Scientist: The target is the DUF771 domain-containing protein from Limosilactobacillus, possibly one domain of it.

Target sequence: MQELKVNDHVTVKFDEEVVLVPQAQLEDLVNQSLLGRMWKIQDVAKQLGTSREWVRDQILNNPKFANEIGKLKVQGVVVKGPGRTSPWRFKATEFAKWLDQNMTRFNWDSTK

Starting nanobody: EVQLVESGGGLVQAGGSLRLSCVASGIDFSSALLAWYRQPPGNERDWVATIFKTMTFYADSVKGRFTVSRDNAKNTLYLQMNSLEPEDTATYYCWDYFNNIWGQGTLVTVSS

The predicted pose of the binder on its target:
Amino acid sequence: MQELKVNDHVTVKFDEEVVLVPQAQLEDLVNQSLLGRMWKIQDVAKQLGTSREWVRDQILNNPKFANEIGKLKVQGVVVKGPGRTSPWRFKATEFAKWLDQNMTRFNWDSTK
Amino acid sequence: EVQLVESGGGLVQAGGSLRLSCVASGIDFSSALLAWYRQPPGNERDWVATIFKTMTFYADSVKGRFTVSRDNAKNTLYLQMNSLEPEDTATYYCWDYFNNIWGQGTLVTVSS
Repeated sequence: MQELKVNDHVTVKFDEEVVLVPQAQLEDLVNQSLLGRMWKIQDVAKQLGTSREWVRDQILNNPKFANEIGKLKVQGVVVKGPGRTSPWRFKATEFAKWLDQNMTRFNWDSTK
Repeated sequence: EVQLVESGGGLVQAGGSLRLSCVASGIDFSSALLAWYRQPPGNERDWVATIFKTMTFYADSVKGRFTVSRDNAKNTLYLQMNSLEPEDTATYYCWDYFNNIWGQGTLVTVSS
């Protein structure tokens, strides 16, 4: 249990150890957390705030993006073994950048 | 088992034409998303053209010169290459997007 005294009358207690960091440093650390990480479709879905089915239907099986996904496969950013049922894997850092660059091209309107 | 076999490569003079074939087995050809890629000597594979159902897509460098087509009865993907230039020299690969299967490639050499 870690404690932080605010003044003589106030102590904040933490059930776990904490580290105080500047907000800009925290943002940098969060971005660096993607280095060396391989994502599954579930991780992509969590990143986008969608379902695995949405990612599959709107991105991976959408002909609109097939050429770009193919280029990412050549680069090793997207990894899929032979066969339709083989699992998808993604280099988190590079694929997250691609997602951000293409965010406006996805169909976010589930009612249309 | 899924297989893609390219053929039709060879030596051709600049300004000439060549037709590549890719025979597929073990896939549902009519529903496949199929593409041509090429790998120039000492370089990475680059996308050339894609066909899915009635839709075709081309890289800017080959638009107007190359035509992708397919014959579903023969399970064969074609690439008609016209007005060839030395920069088109590469090993050409066919690719099945959904199965993530590549052919072995066929070499095209364009001499000046």

The binding results here are computer estimates drawn from modelled interfaces; nobody has measured them.

Trial 1 is T50A+F52V, counting straight along the nanobody chain. Both sit in CDR2. T50 hydrogen-bonds to the target's N67, and F52 rests against the target's P63. Is the pair predicted to weaken or strengthen binding?

Colleague: It weakens binding, and by a lot in the prediction. The starting design stays the reference. The model no longer settles on a dependable placement, so there are no new contacts to read. Alanine can't make threonine's side-chain hydrogen bond and valine has no aromatic ring, but the trial can't say which loss matters more.

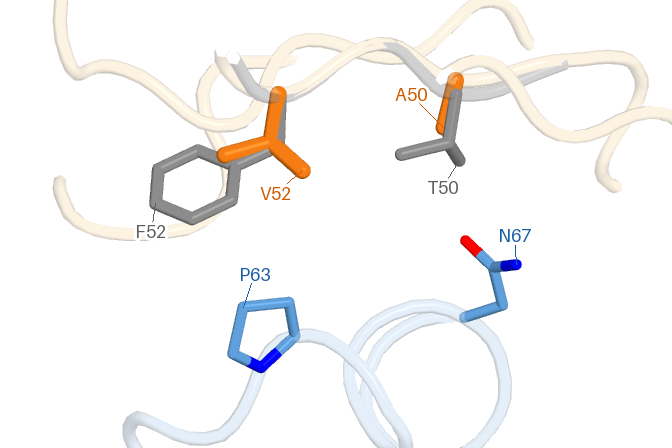
Close-up of T50A+F52V laid onto the earlier design's pose, with old side chains gray, new ones orange and target residues P63 and N67 blue. Only one of the repeated predictions is pictured each time, with dashes for its possible hydrogen bonds; the discussion ignores those that don't recur across predictions.

Scientist: Trial 2 is L33F, in CDR1. L33 lies against P63 and A66 of the target. How do you rate it on predicted binding: helps, hurts or neutral?

Colleague: Hurts, and the predicted drop is large. The reference is unchanged. No trustworthy pose comes back for F33. The contacts don't explain why: phenylalanine is bulkier than leucine, but just as nonpolar.

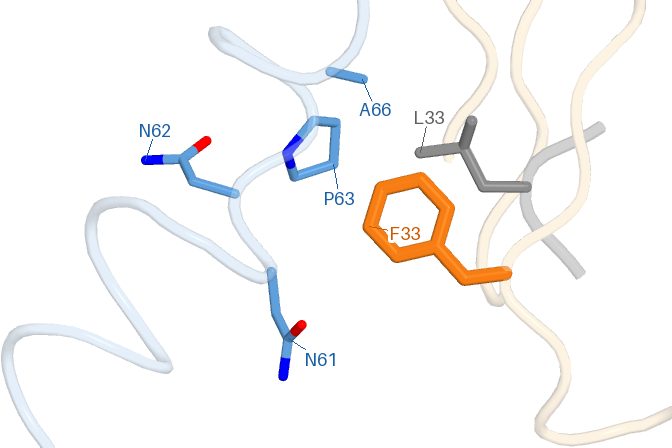
Close-up of L33F with target residues N61, N62, P63 and A66.

Scientist: Trial 3 is M55I+N100W. M55, in CDR2, has no steady contact with the target. N100, in CDR3, touches K73 and K80, and its side chain hydrogen-bonds to the backbone of K80. If we make both edits, do we lose predicted affinity?

Colleague: No, predicted affinity rises, so this variant becomes the reference. W100 keeps the hydrogen bond to K80's backbone and now covers I69, K73, V78, K80 and W88. I55 still has no steady contact. Some neighbouring contacts go, including W95 against G70 and I101 against P82. The likely reason is tryptophan's broad aromatic surface, though the two edits weren't tested apart.

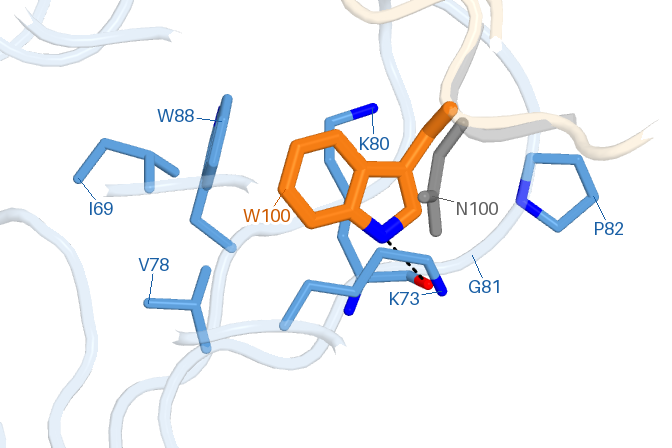
Close-up of N100W with target residues I69, K73, V78, K80, G81, P82 and W88.

Scientist: Trial 4 is S31W+F98Y. S31, in CDR1, has no steady target contact. F98, in CDR3, lies against the target's N61 and R84. Is the variant predicted to be better, worse or the same as the reference?

Colleague: Better, and it becomes the new reference. W31 now rests on R84. Y98 stays against R84, hydrogen-bonds to N61, and pairs backbone to backbone with G83. Elsewhere, the binder's Y37 picks up N67 as T50 lets go of it, and I55 reaches P63. Tyrosine's hydroxyl probably helps by adding a polar link to N61 that phenylalanine can't make, but W31 arrived in the same step and may share the credit.

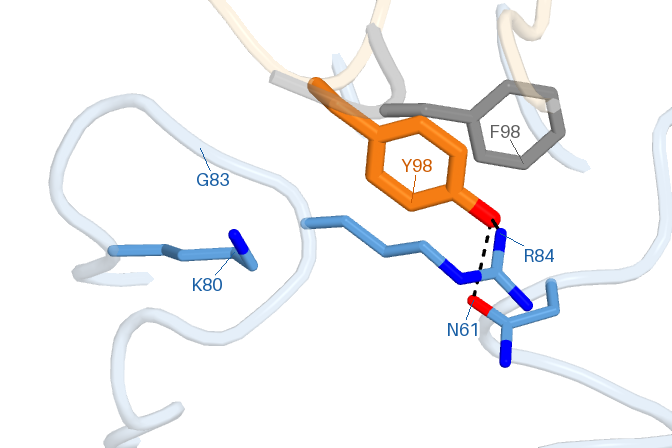
Close-up of F98Y with target residues N61, K80, G83 and R84.

Scientist: Trial 5 is Y97I+N99D, both in CDR3. Y97 hydrogen-bonds to the backbone of the target's L60 and packs against A66, I69 and W88. The side chain of N99 hydrogen-bonds to the backbone of G83. Does the pair reduce how well the nanobody is predicted to hold the target?

Colleague: Yes, the predicted hold is greatly reduced, and the reference stands. Neither new residue gets a reliable placement. Isoleucine has no hydroxyl to replace tyrosine's hydrogen bond, and aspartate brings a negative charge. Either could be to blame.

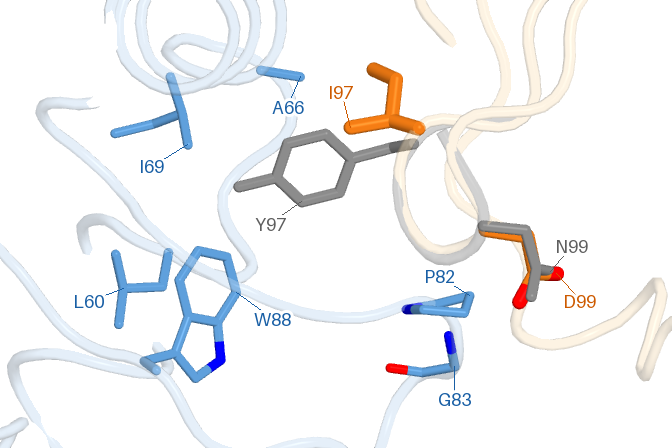
Close-up of Y97I+N99D laid onto the earlier design's pose, with target residues L60, A66, I69, P82, G83 and W88.

Scientist: Trial 6 is F52L, a single edit in CDR2, where F52 still sits on P63. Does it weaken or strengthen predicted binding?

Colleague: It weakens it, again by a large predicted margin. The reference keeps F52. The modelled interface can't be trusted with L52 in place. Leucine is nonpolar too, so greasiness alone doesn't seem to be enough; the missing aromatic ring is a plausible reason.

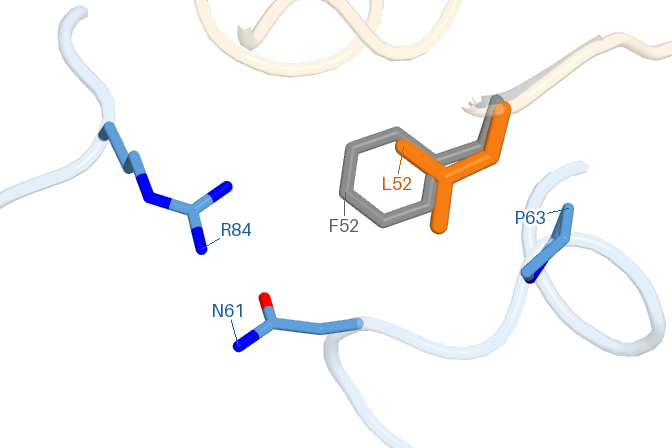
Close-up of F52L laid onto the earlier design's pose, with target residues N61, P63 and R84.

Scientist: Trial 7 is F52H, at the same position and against the same P63 contact. Histidine is smaller and more polar, but it does have an aromatic ring. Helps, hurts or neutral for predicted binding?

Colleague: Hurts, and the predicted loss is large. The reference doesn't change. This time the model does place the residue, and H52 still touches P63. The local contact survives, so the listed contacts don't explain the drop.

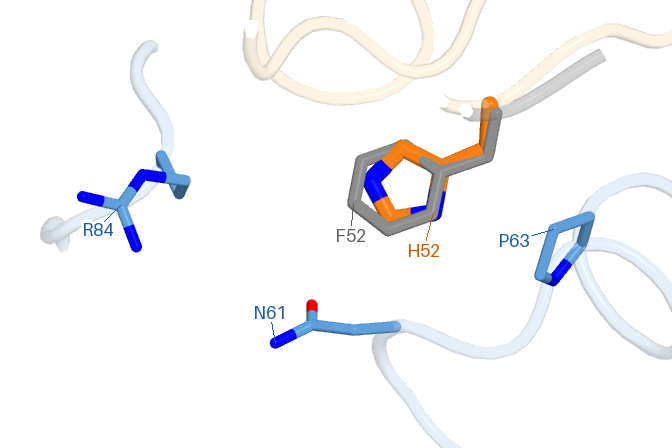
Close-up of F52H with target residues N61, P63 and R84.

Scientist: Trial 8 returns to L33F, now in a reference that carries W31, I55, Y98 and W100. L33 still touches P63 and A66. Do we lose predicted affinity here?

Colleague: No, we gain it, and L33F joins the reference. F33 holds on to P63 and A66 and adds N61, and the neighbouring F52 now touches N61 too. In exchange, W95 leaves A66 and W100 loses a hydrogen bond to the backbone of G81. The larger ring probably helps by covering more of the target. Why the same edit fails in the starting design isn't clear from the contacts, but its surroundings have changed since then.

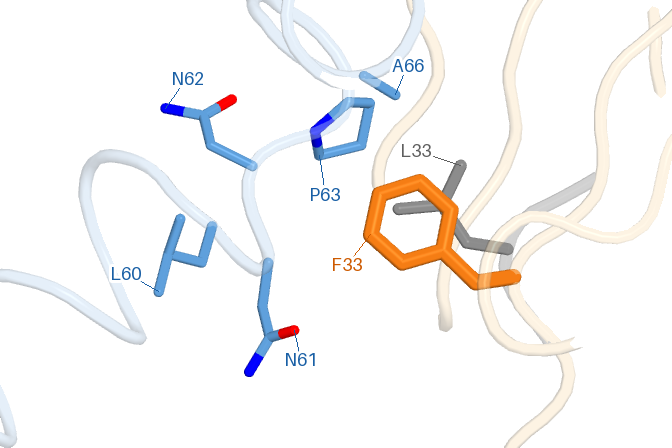
Close-up of L33F with target residues L60, N61, N62, P63 and A66.

Scientist: Trial 9 repeats F52H, now with F33 nearby. F52 touches N61 and P63. Is the variant predicted to be better, worse or the same as the reference?

Colleague: About the same, so the reference keeps F52. H52 touches the same two target residues. Histidine's ring may be an adequate stand-in here, although in trial 7, with L33 in place, it isn't. Tolerance at 52 appears to depend on the rest of the design.

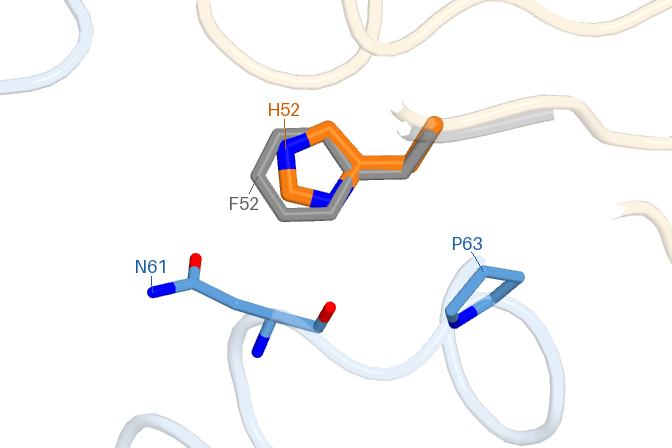
Close-up of F52H with target residues N61 and P63.

Scientist: Trial 10 is F33Y+F57I. F33 covers N61, P63 and A66. F57, in CDR2, lies against P63 and K64. Does this pair reduce the predicted hold on the target?

Colleague: Yes, severely, and the reference stays as it is. The model loses any consistent docking. Tyrosine puts a polar hydroxyl on a ring that sits partly against nonpolar residues, and isoleucine removes the ring at 57. Either change might be responsible, and the trial doesn't separate them.

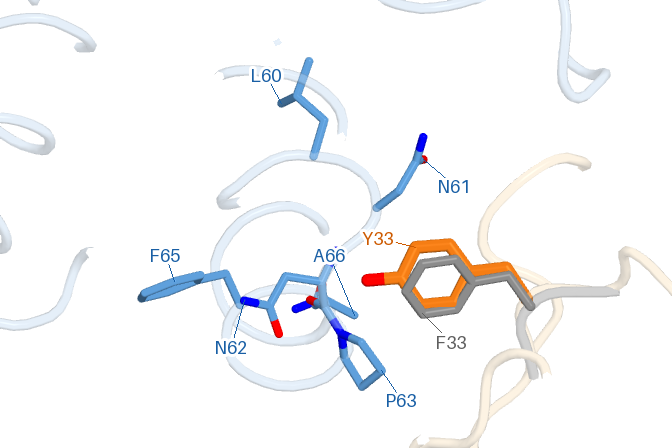
Close-up of F33Y laid onto the earlier design's pose, with target residues L60, N61, N62, P63, F65 and A66.

Scientist: Trial 11 is Y98S. Y98 hydrogen-bonds to N61, pairs through its backbone with G83, and packs against R84. Does serine weaken or strengthen predicted binding?

Colleague: It weakens it, with a large predicted loss, and Y98 stays in the reference. No credible pose remains. Serine has a hydroxyl but is much shorter and has no ring to lay against R84, which is the likely problem. As a single edit, this points directly at the tyrosine side chain.

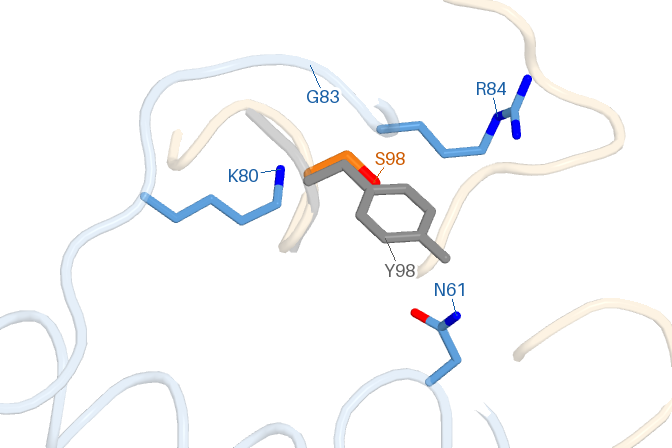
Close-up of Y98S laid onto the earlier design's pose, with target residues N61, K80, G83 and R84.

Scientist: Trial 12 is W95V+Y97L, both in CDR3. W95 touches G70. Y97 hydrogen-bonds to the backbone of L60 and packs on L60, A66, I69 and W88. Helps, hurts or neutral, as predicted?

Colleague: Hurts, and heavily in the prediction. The reference is retained. The modelled complex becomes too uncertain to interpret. Two aromatic side chains are replaced by smaller aliphatic ones, which probably leaves less surface covered, but the loss can't be divided between them.

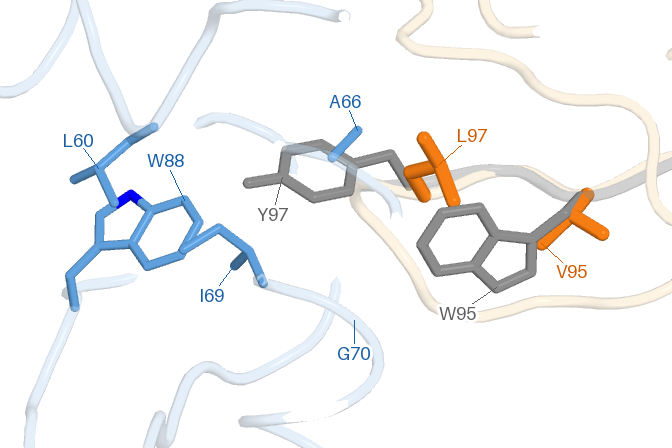
Close-up of W95V+Y97L laid onto the earlier design's pose, with target residues L60, A66, I69, G70 and W88.

Scientist: Trial 13 is Y97F. The contacts at 97 are the same as before, and this edit keeps the ring while removing only the hydroxyl. Do we lose predicted affinity?

Colleague: Yes, predicted affinity falls sharply, so Y97 remains in the reference. The model finds no dependable arrangement for F97. Because the hydroxyl is the only thing removed, its hydrogen bond to the backbone of L60 is probably important. The ring by itself doesn't suffice.

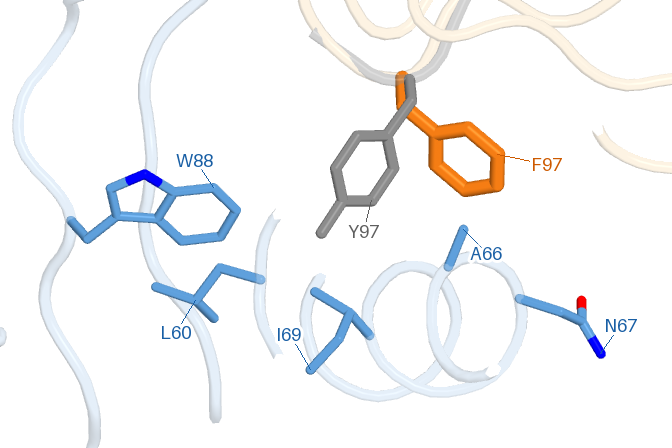
Close-up of Y97F laid onto the earlier design's pose, with target residues L60, A66, N67, I69 and W88.

Scientist: Trial 14 is Y98L+N99L. Y98 has its links to N61, G83 and R84, and the side chain of N99 hydrogen-bonds to the backbone of G83. Better, worse or the same as the reference, by prediction?

Colleague: Much worse, and the reference holds. Neither leucine can be placed with confidence. Leucine's side chain can't hydrogen-bond, so the side-chain links to N61 and to G83's backbone would both be lost. Which one counts for more is left open.

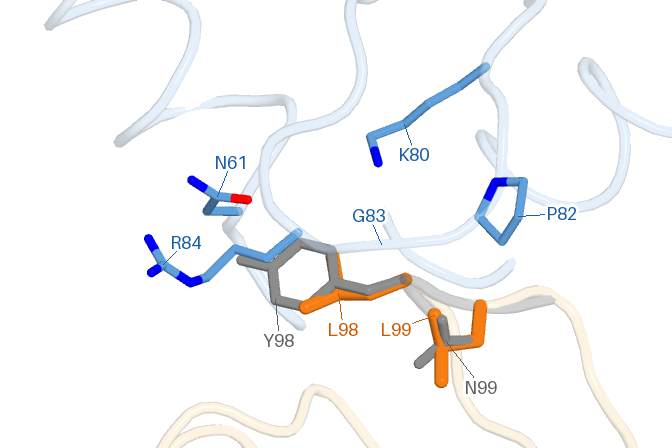
Close-up of Y98L+N99L laid onto the earlier design's pose, with target residues N61, K80, P82, G83 and R84.

Scientist: Trial 15 is Y98H+N99G, with the same starting contacts. Histidine keeps a ring and some polarity, while glycine has no side chain at all. Does the pair reduce the predicted hold?

Colleague: Yes, by a wide predicted margin, and the reference is kept. The predicted interface falls apart. Glycine cannot replace the side-chain hydrogen bond from N99, and histidine is smaller than tyrosine. Both may contribute.

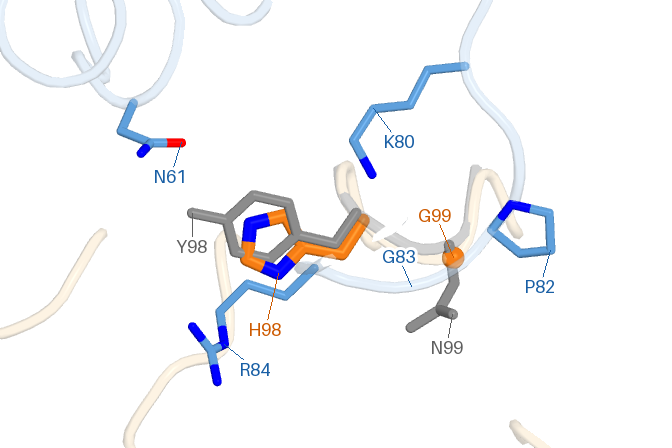
Close-up of Y98H+N99G laid onto the earlier design's pose, with target residues N61, K80, P82, G83 and R84.

Scientist: Trial 16 is F52M+N99Y. F52 touches N61 and P63, and N99 hydrogen-bonds to the backbone of G83. Does this weaken or strengthen predicted binding?

Colleague: It weakens it greatly in the prediction, so neither edit is carried forward. No firm contacts can be assigned to M52 or Y99. Tyrosine is far bulkier than asparagine and may not fit beside G83, while methionine lacks phenylalanine's ring. The pair leaves the cause unresolved.

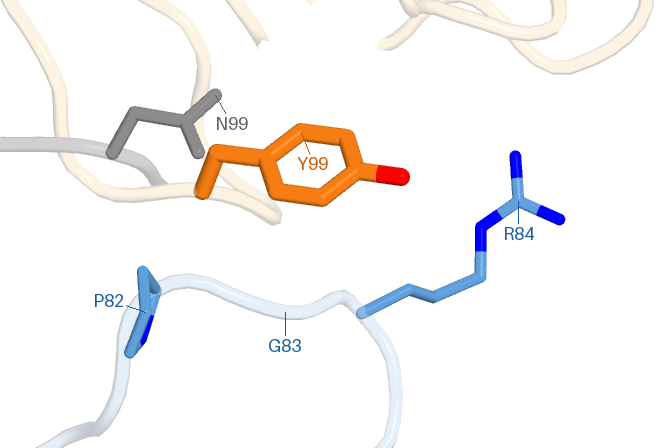
Close-up of N99Y with target residues P82, G83 and R84.

Scientist: Trial 17 is W100E. W100 packs on K73 and K80, and its side chain hydrogen-bonds to the backbone of K80. A negative charge near two lysines sounds attractive. Helps, hurts or neutral for predicted binding?

Colleague: Hurts, with a large predicted loss, and W100 stays. The model gives no reliable pose for E100. Opposite charge evidently doesn't make up for the change, probably because glutamate lacks tryptophan's broad aromatic surface.

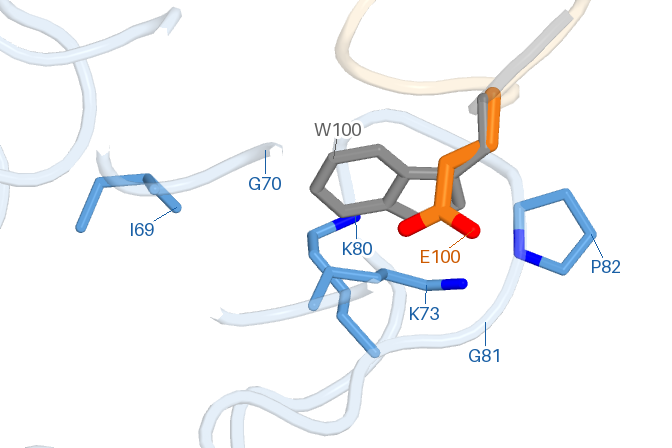
Close-up of W100E laid onto the earlier design's pose, with target residues I69, G70, K73, K80, G81 and P82.

Scientist: Which design is the overall best?

Colleague: The reference from trial 8, which carries S31W+L33F+M55I+F98Y+N100W. It is predicted to bind far better than the starting design.

Final sequence: EVQLVESGGGLVQAGGSLRLSCVASGIDFSWAFLAWYRQPPGNERDWVATIFKTITFYADSVKGRFTVSRDNAKNTLYLQMNSLEPEDTATYYCWDYYNWIWGQGTLVTVSS

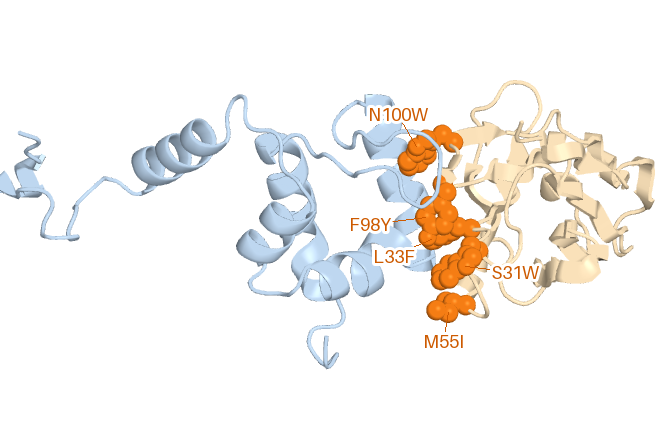
The whole final complex, with the target pale blue, the binder pale orange, and the side chains that differ from the start shown as orange spheres.

Scientist: So what does this target want from a binder?

Colleague: The predictions favor an aromatic surface with a few well-placed polar groups. Position 97 wants tyrosine: its ring covers L60, A66, I69 and W88, and its hydroxyl reaches L60's backbone. Even phenylalanine fails there. Position 98 also favors tyrosine, for N61 and R84. Serine alone fails, and leucine and histidine fail in pairs.

At 100, a broad aromatic suits K73 and K80 better than a negative charge does. Around P63, phenylalanine at 33 pays off only once other positions have changed. At 52, phenylalanine is the safer choice, since histidine matches it only in the later design and leucine fails in an earlier one.

The evidence is softer elsewhere. N99 looks worth keeping for its link to G83, yet all four replacements, aspartate, leucine, glycine and tyrosine, came with a second edit. The same doubt covers T50, F57 and W95, and the gains credited to W31 and I55.

What to avoid is trimming the aromatics down to small or aliphatic side chains, or dropping the hydroxyl at 97. An edit that fails in one design may also deserve another try after its neighbours change, as L33F shows.